# Substitutions in a minibinder against the ferric uptake regulator

The target is a Fur-family ferric uptake regulator from Bacteroidota: MASNAQHLLKSHQLRLTDMRMKVLDLFLARAEALSQNDLEQQLGKVDRITLYRTLRTFEEQGLIHKAMDGTDKQKYALCQHDCGQGAHHDHHAHFHCDTCGKTICVEDIAAPLIAPPPGFSVSETHLVIRGQCDQCH

The starting design is a 77-residue minibinder: GRVRVLKDDLDDADAEQDGDRLRVTHDDRVWEGDLSRYNGYDRTMSIVNDDGDRAELYRFEDDEIYVDIVDIIEEAQ

This is the structural model for those sequences.
């Protein structure tokens, strides 16, 4: 049976490569938002340029999205819906634990639709929740 | 950190950093960036040169910077 990572790549019309498989396997296994540095640490000796381009491709194709958590780390999380097909309209909230540093998608909470000030245009809206996770209370 | 330039898997561009000032040269095109303008939310910065060409800088957590030349503006009409 093909793995979940193989299914994700094929369903987004991406060629299977070792790097793509390893990165998606980590996202699937960790169930949390991961930064480039997190992935480098877990994958070991990888070409960081290749990893950077892999993440950019995954974001452009709708496999992952930026998970804003109020830190200086740029994290990504798996899309639960097809982000690249135009049927995916809402950003979910992201919860950041200030103690352990984990960030997760809170899929049942959407960022609010708020009208911008007159003359302003919105490109994106993010809802960030910060606190303590169930392991760090 | 070290600055490296990416363009279609070729390393034929030059990058110079002096403090927070970054200068990237590729095919007689020049981009100049001010690294002090990175915000606290995004490790990516766009710089647009005088010709309208766009490069994106990505700053890794160890402060190494990669530059990706994203758009080359031919002649706009």
């Amino acid at each position: 049976m093909a793995s979940n990572a193989q299914h994700l790549l094929k369903s987004h019309q991406l060629r299977l490569t070792d790097m793509r498989m390893k990165v998606l396997d980590l996202f699937l296994a960790r169930a949390e938002a991961l930064s480039q540095n997190d992935l480098e640490q877990q994958l070991g000796k990888v070409d960081r340029i290749t990893l950077y381009r892999t993440l950019r491709t995954f974001e452009e194709q709708g496999l992952i999205h930026k998970a804003m958590d109020g830190t200086d780390k740029q994290k990504y999380a798996l899309c639960q819906h097809d982000c690249g097909q135009g049927a995916h309209h809402d950003h979910h909230a992201h919860f950041h634990c200030d103690t352990c540093g984990k960030t997760i998608c809170v899929e049942d909470i959407a960022a609010p639709l708020i009208a911008p000030p007159p003359g302003f245009s919105v490109s994106e809206t993010h809802l960030v929740i910060r606190g303590q996770c169930d392991q760090c209370h | 950190g070290r600055v490296r330039v990416l363009k279609d898997d070729l390393d034929d561009a030059d990058a110079e950093q002096d403090g927070d000032r970054l200068r990237v040269t590729h095919d007689d095109r020049v981009w100049e960036g001010d690294l002090s303008r990175y915000n606290g939310y995004d490790r990516t910065m766009s710089i647009v040169n005088d010709d309208g060409d766009r490069a994106e800088l990505y700053r890794f957590e160890d402060d190494e910077i990669y530059v990706d030349i994203v758009d080359i503006i031919e002649e706009a009409q």

The target's site combines helical residues (Gln36, Asn37, Glu40, Arg48, Ile49, Tyr52, Arg53, Arg56), loop residues (Ser35, Thr71, Asp72, Lys73, Gln74) and Tyr76 on a strand. All structures and binding effects described here are computed, and none has been measured.

Each step makes substitutions in the template, the best binder so far, and is judged against it. The starting design is the first template.

## p.Ala13Val, p.Glu61Lys and p.Tyr66Phe

What happens when a charge reversal accompanies two conservative substitutions? The set is predicted to impair binding severely. In the template, Glu61 hydrogen-bonds to target Ser35, rests against Asn37 and forms a salt bridge with Lys73, which a lysine might repel. Binder Tyr66 packs against target Ile49, while Ala13 has no lasting contact. The variant cannot be placed reliably, so the cause remains uncertain.

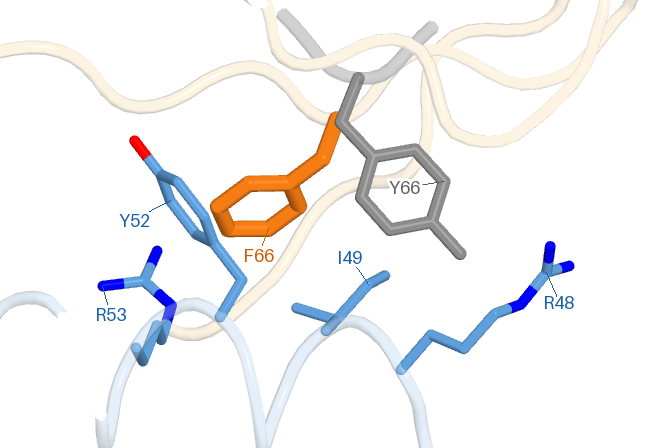
Binder p.Tyr66Phe near target Arg48, Ile49, Tyr52 and Arg53, with the old side chain gray, the new one orange and target residues blue. Each close-up shows one of several predicted models, with close polar atoms joined by dashes; the text goes by what most predictions agree on, which may be fewer bonds.

## p.Phe60Glu and p.Glu61Lys

Can the acid move one position along, leaving a lysine in its place? This pair is predicted to destabilize the complex greatly, and no dependable binding mode emerges. The template's Phe60, on strand 6, lies against target Gln36 and Arg48. Glutamate could in principle pair with that arginine, but it offers less nonpolar surface, and Lys61 again puts like charges together.

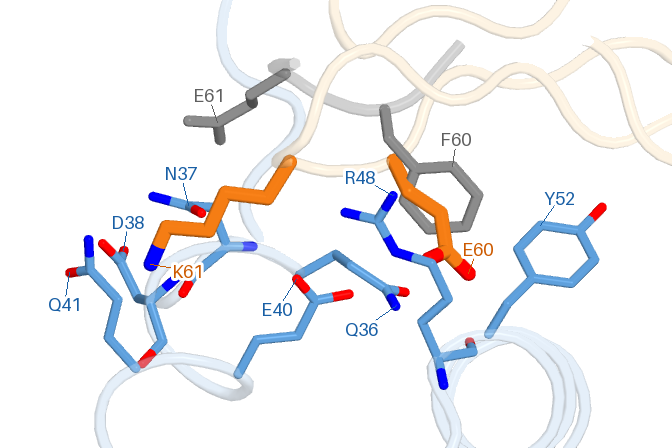
Binder p.Phe60Glu and p.Glu61Lys, overlaid on the template's pose, near target Gln36, Asn37, Glu40 and Arg48.

## p.Arg4Lys, p.Leu6Ile and p.Tyr66Arg

How do two mild substitutions on strand 1 fare with an arginine on strand 7? They are predicted to impair binding. Binder Arg4 has no regular partner, but Leu6 and Tyr66 both cover target Ile49. Arginine may be a poor fit for a hydrophobic spot flanked by target Arg48 and Arg53, although the variant's position is too uncertain to confirm this.

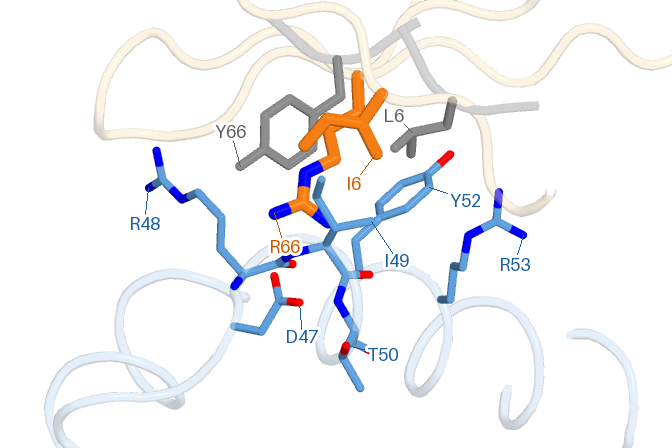
Binder p.Tyr66Arg and p.Leu6Ile, overlaid on the template's pose, near target Arg48, Ile49 and Arg53.

## p.Lys7Pro and p.Glu61Ser

What do proline and serine do in these loops? Together they are predicted to destabilize the complex severely, leaving its geometry unresolved. Serine is neutral and too short to reproduce Glu61's salt bridge with target Lys73. Binder Lys7 makes no steady contact, but proline restricts the backbone and could also contribute.

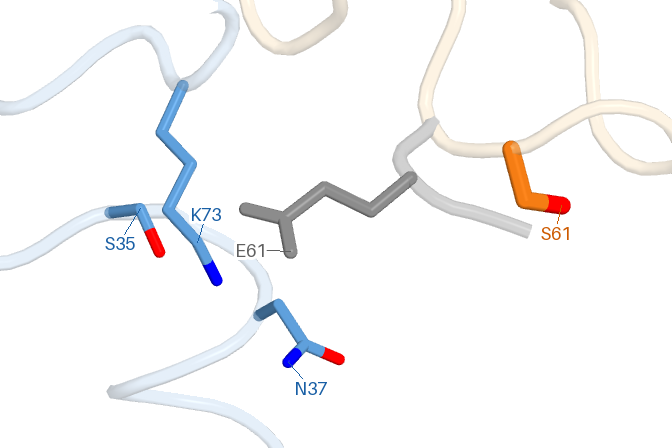
Binder p.Glu61Ser, overlaid on the template's pose, near target Ser35, Asn37 and Lys73.

## p.Glu56Gly, p.Phe60Leu and p.Asp62Glu

What follows from trimming two side chains and lengthening a third? Binding is predicted to be greatly impaired, with no convincing placement. Glycine removes binder Glu56's salt bridge to target Arg56 and may loosen strand 6. Leucine reshapes the surface facing target Gln36 and Arg48, while Glu62 changes the reach of an acid paired with Arg48. These effects cannot be separated here.

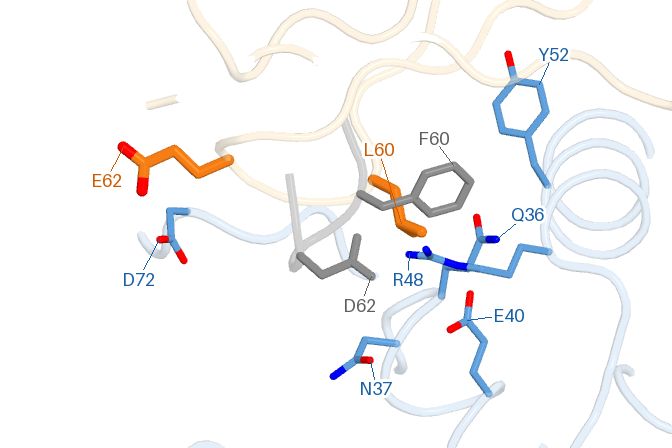
Binder p.Phe60Leu and p.Asp62Glu near target Gln36, Asn37, Glu40 and Arg48.

## p.Arg4Glu, p.Tyr66Trp and p.Val70Trp

Is there room for two tryptophans on strand 7, along with a charge reversal? The combination is predicted to destabilize the complex. In the template, Tyr66 sits on target Ile49, Val70 only grazes target Arg56, and Arg4 has no steady partner. The larger rings may crowd the interface, but there is no trustworthy arrangement to inspect.

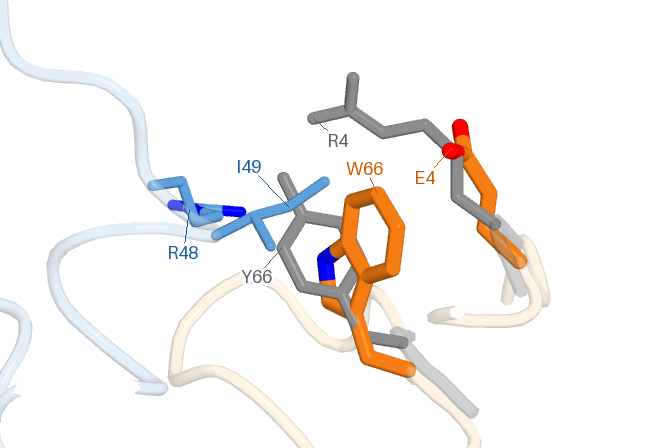
Binder p.Tyr66Trp and p.Arg4Glu with target Arg48 and Ile49.

## p.Phe60Ala, p.Glu61Tyr and p.Val70Trp

What if one ring goes and two appear elsewhere? The substitutions are predicted to impair binding heavily, and the binder finds no clear seat. Alanine offers little of Phe60's surface to target Gln36 and Arg48, and tyrosine lacks Glu61's charge opposite target Lys73. Either loss could matter, as could the bulk of binder Trp70.

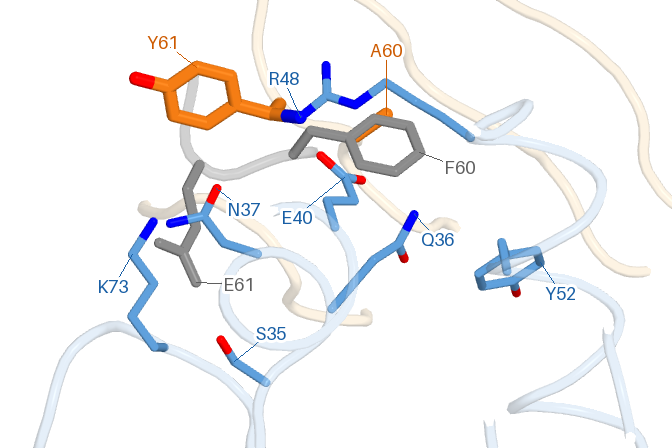
Binder p.Glu61Tyr and p.Phe60Ala near target Ser35, Gln36, Asn37, Arg48 and Lys73.

## p.Lys7Leu and p.Tyr58Trp

Does a larger ring on strand 6, with leucine in a loop, make a difference? Binding is predicted to stay essentially unchanged. Binder Trp58 keeps the tyrosine's packing with target Tyr52 and also reaches Gln36, while position 7 remains without a steady contact. The site seems to accommodate the larger ring, but the pair brings no net gain and the template stays.

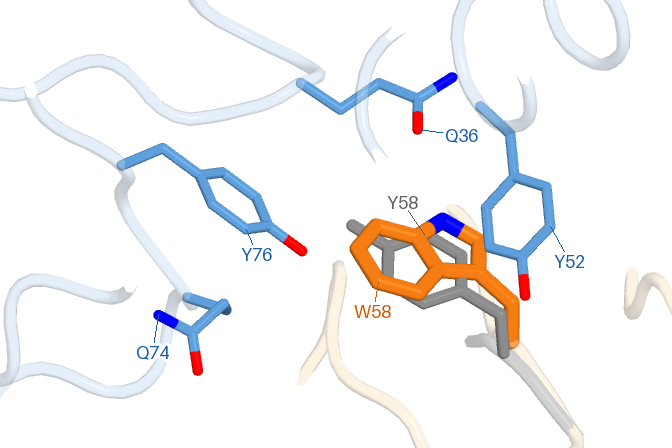
Binder p.Tyr58Trp near target Gln36, Tyr52, Gln74 and Tyr76.

## p.Leu6Asn and p.Tyr58Phe

What comes of making one position more polar and another less so? The pair is predicted to improve binding. Binder Asn6 exchanges leucine's packing on target Ile49 for a hydrogen bond to Arg53. Binder Phe58 stays against target Tyr52 and adds Gln36 and Gln74, perhaps settling more easily without the hydroxyl. Either could supply the gain, and both enter the template.

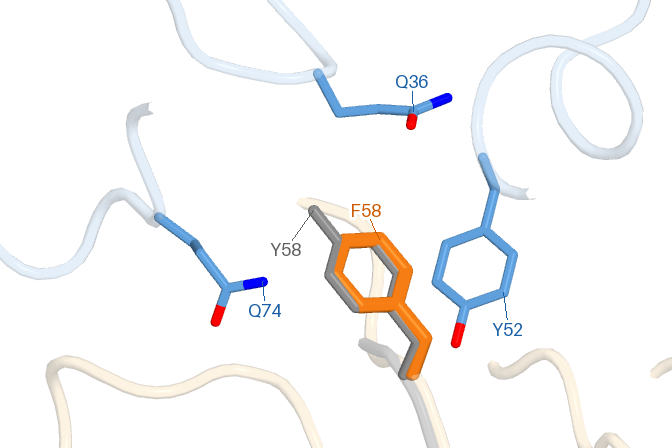
Binder p.Tyr58Phe near target Gln36, Tyr52 and Gln74.

## p.Asn6Tyr, p.Phe60Leu and p.Tyr66Leu

How does the complex respond when strand 1 gains a ring and two other rings become leucines? These substitutions are predicted to stabilize it greatly, and all three are carried forward.

Binder Tyr6 trades the hydrogen bond to target Arg53 for packing on Ile49. Leu60 keeps target Gln36 and Arg48 but loses the contact with Ile49 that Phe60 has in the outgoing template. Tyr66 there touches target Ile49 and Tyr52 and hydrogen-bonds to Arg53, whereas Leu66 rests against Arg48 and Ile49.

Elsewhere, binder Asp8's backbone now hydrogen-bonds to target Arg53, binder Glu56 hydrogen-bonds to target Tyr52, and binder Tyr41 meets target Met68. The leucines may let the surfaces fit more closely, though the credit belongs to the set. Leu60 also appeared in an earlier, unfavorable combination, so its company evidently matters.

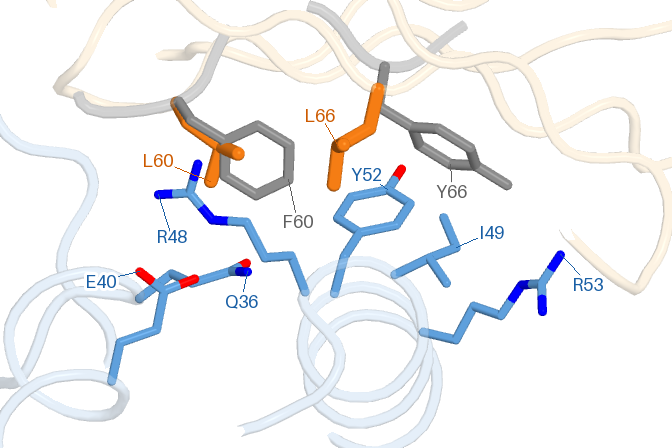
Binder p.Phe60Leu and p.Tyr66Leu near target Gln36, Arg48, Ile49, Tyr52 and Arg53.

## p.Asp8Pro and p.Phe58Leu

Can another ring become leucine, alongside a loop proline? A large destabilization of the complex is predicted, with no reliable docking arrangement. Proline may distort the binder backbone that bonds to target Arg53. Leucine lacks the flat face that Phe58 presents to target Gln36 and Tyr52, so either substitution could be responsible.

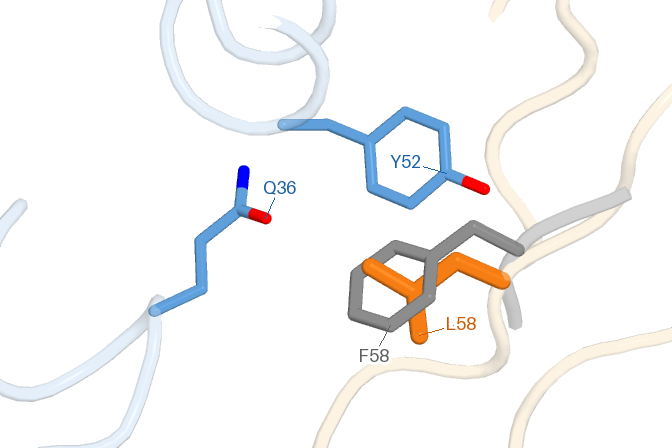
Binder p.Phe58Leu near target Gln36 and Tyr52.

## p.Arg43Asn, p.Leu60Lys and p.Val70Ile

What if a positive charge moves from a loop to strand 6, and a valine grows? The set is predicted to impair binding sharply and leaves the binder's orientation uncertain. The template's Arg43 hydrogen-bonds to the backbone of target Asp72 and lies along Gln74, a reach asparagine may lack. Lys60 would bring positive charge beside target Arg48. Position 70 only brushes target Arg56 in the template.

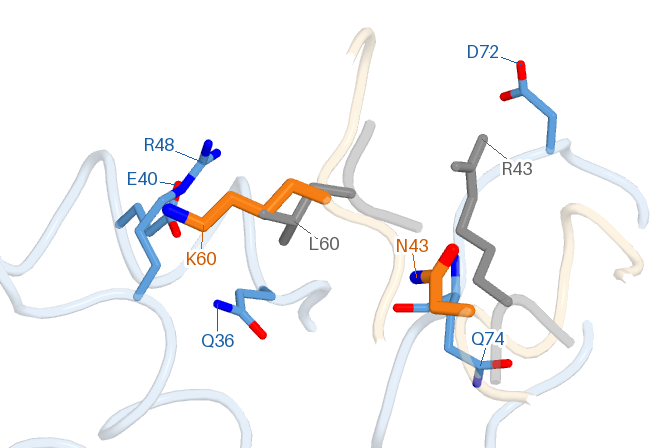
Binder p.Leu60Lys and p.Arg43Asn, overlaid on the template's pose, near target Gln36, Arg48, Asp72 and Gln74.

## p.Leu60Glu, p.Asp68Ser and p.Val70Ile

Can an acid on strand 6 stand in for one on strand 7, again with isoleucine at 70? Severe destabilization of the complex is predicted, without a credible bound structure. Binder Asp68 touches target Ile49 and forms salt bridges with Arg53 and Arg56, which serine cannot make. Glu60 also replaces the nonpolar surface against target Gln36 and Arg48, a second plausible cost.

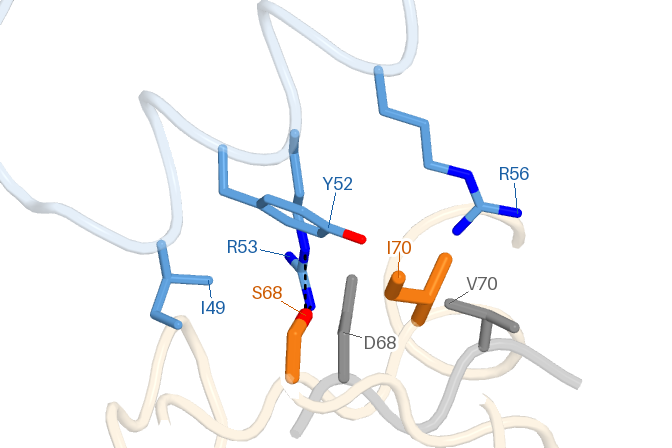
Binder p.Asp68Ser and p.Val70Ile near target Ile49, Tyr52, Arg53 and Arg56.

## p.Tyr41Phe, p.Glu61Gln and p.Leu66Tyr

What happens when tyrosine returns to 66 alongside two small chemical changes? Binding is predicted to be strongly impaired, and the variant's placement is unclear. Phe41 drops the hydroxyl from a ring touching target Met68. Gln61 neutralizes the acid that bonds to target Ser35 and lies against Asn37 and Lys73. Tyr66 served in earlier templates but might now crowd target Arg48 and Ile49.

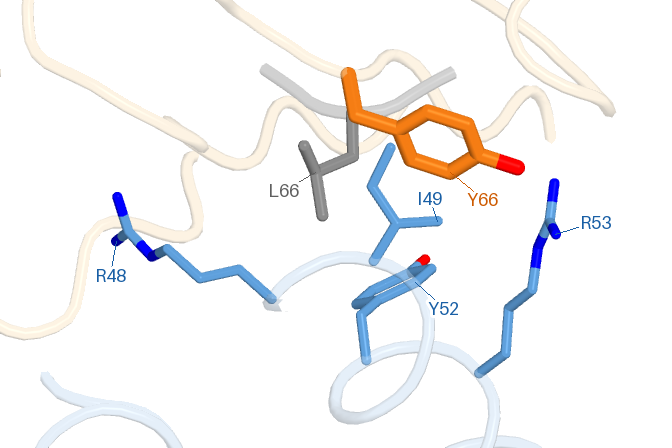
Binder p.Leu66Tyr near target Arg48, Ile49, Tyr52 and Arg53.

## p.Glu61Gln and p.Asp68Tyr

What is the effect of exchanging two acids for neutral residues? The pair is predicted to destabilize the complex greatly, and no well-defined fit results. Binder Tyr68 adds bulk near target Ile49 and cannot form salt bridges with Arg53 or Arg56, while Gln61 removes the charge near target Lys73. A poorer charge match to this basic surface is a reasonable inference.

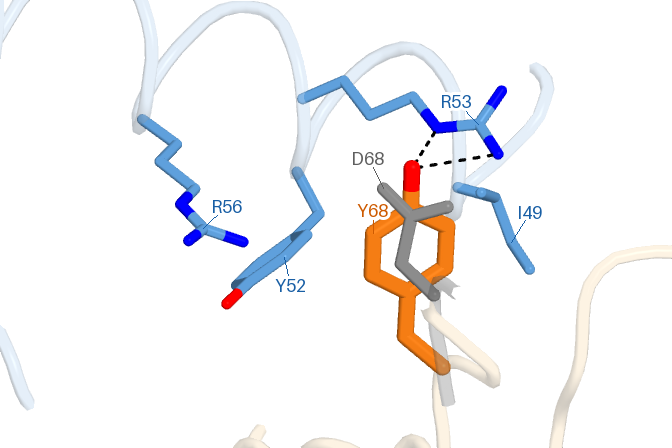
Binder p.Asp68Tyr near target Ile49, Tyr52, Arg53 and Arg56.

## p.Tyr6Leu, p.Leu60Gln and p.Leu66Tyr

How do the original residues at 6 and 66 fare with glutamine at 60? This set is predicted to impair binding profoundly, with no dependable model of the complex. Both reversions alter the binder's cover over target Ile49, and glutamine puts a polar amide against target Gln36 and Arg48. Together they may undo the fit of Tyr6, Leu60 and Leu66.

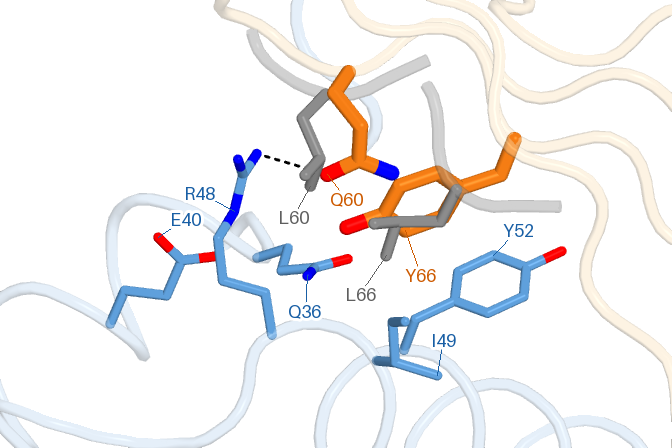
Binder p.Leu60Gln and p.Leu66Tyr near target Gln36, Arg48, Ile49 and Tyr52.

## p.Tyr41Asn, p.Thr44Ile and p.Glu64Lys

What do two loop substitutions and a charge reversal on strand 7 bring? They are predicted to destabilize the complex severely, leaving the binding mode in doubt. Lysine would turn binder Glu64's salt bridge with target Arg48 into a likely repulsion. Asn41 also removes the ring against target Met68, and Ile44 replaces a threonine that just skims target Tyr52.

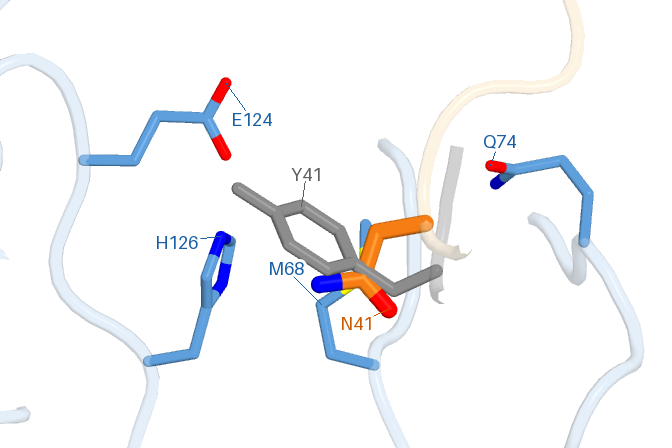
Binder p.Tyr41Asn, overlaid on the template's pose, near target Met68, Gln74, Glu124 and His126.

## p.Gly33Ala, p.Asp42Gly and p.Glu75Arg

What if one glycine goes, another appears and a loop charge reverses? The combination is predicted to improve binding, and all three substitutions join the template. Binder Gly42 gives up aspartate's salt bridge with target Lys66 and only grazes Gln74 and Tyr76. Neighboring binder Tyr41 leaves target Met68, packs against Asp72 and forms backbone-to-backbone hydrogen bonds with Asp72 and Gln74. Binder Glu56 loses packing with target Arg56, and Phe58 with Gln36.

Glycine's flexibility may allow the new backbone pairing. Binder positions 33 and 75 make no steady contact before or after, but indirect contributions cannot be excluded.

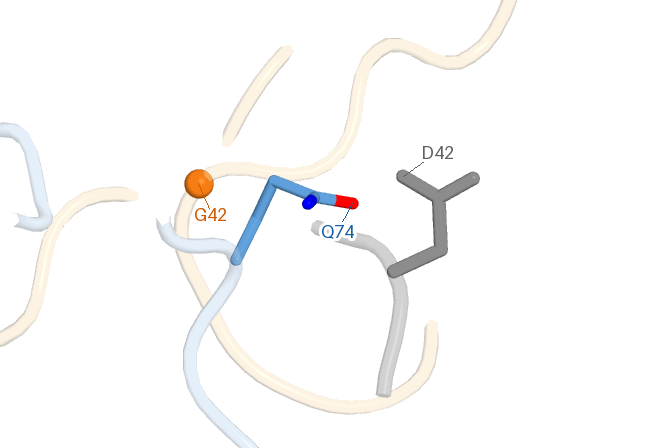
Binder p.Asp42Gly near target Gln74, with the old and new binders superposed.

## The final design and the target's preferences

The best design overall is: GRVRVYKDDLDDADAEQDGDRLRVTHDDRVWEADLSRYNGYGRTMSIVNDDGDRAELFRLEDDEILVDIVDIIERAQ

It carries p.Leu6Tyr, p.Gly33Ala, p.Asp42Gly, p.Tyr58Phe, p.Phe60Leu, p.Tyr66Leu and p.Glu75Arg. It is predicted to bind far better than the starting design, with a confidently modelled interface.

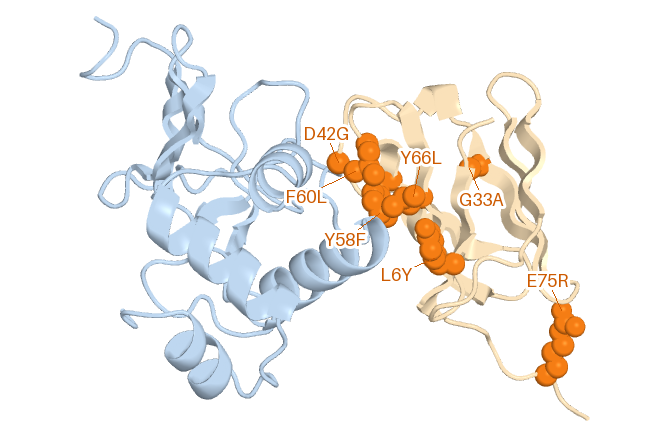
The whole final complex, with the target pale blue, the binder pale orange and side chains that differ from the start as orange spheres.

Because substitutions always come in groups, preferences at single positions are inferences. The predictions favor a hydrophobic center: binder Tyr6 and Leu66 over target Ile49, Leu60 against target Gln36 and Arg48, and an aromatic ring at binder position 58 against target Tyr52.

Around it, they favor acids facing the target's basic residues. Binder Asp62 and Glu64 pair with target Arg48, Asp68 with Arg53, and Glu56 with Arg56, while Glu61 lies against Asn37 and Lys73. Hydrogen bonds complete the interface: binder Thr44 and Glu56 to target Tyr52, the backbone of binder Asp8 to target Arg53, and binder Tyr41 and Arg43, on either side of Gly42, to the backbone of the target's Thr71–Gln74 loop.

The predictions argue against replacing Glu61 or Asp68, putting alanine or a polar residue at 60, placing positive charge at 61, 64 or 66, and introducing proline at 7 or 8. Every variant containing one of these changes is predicted to bind less well than its template.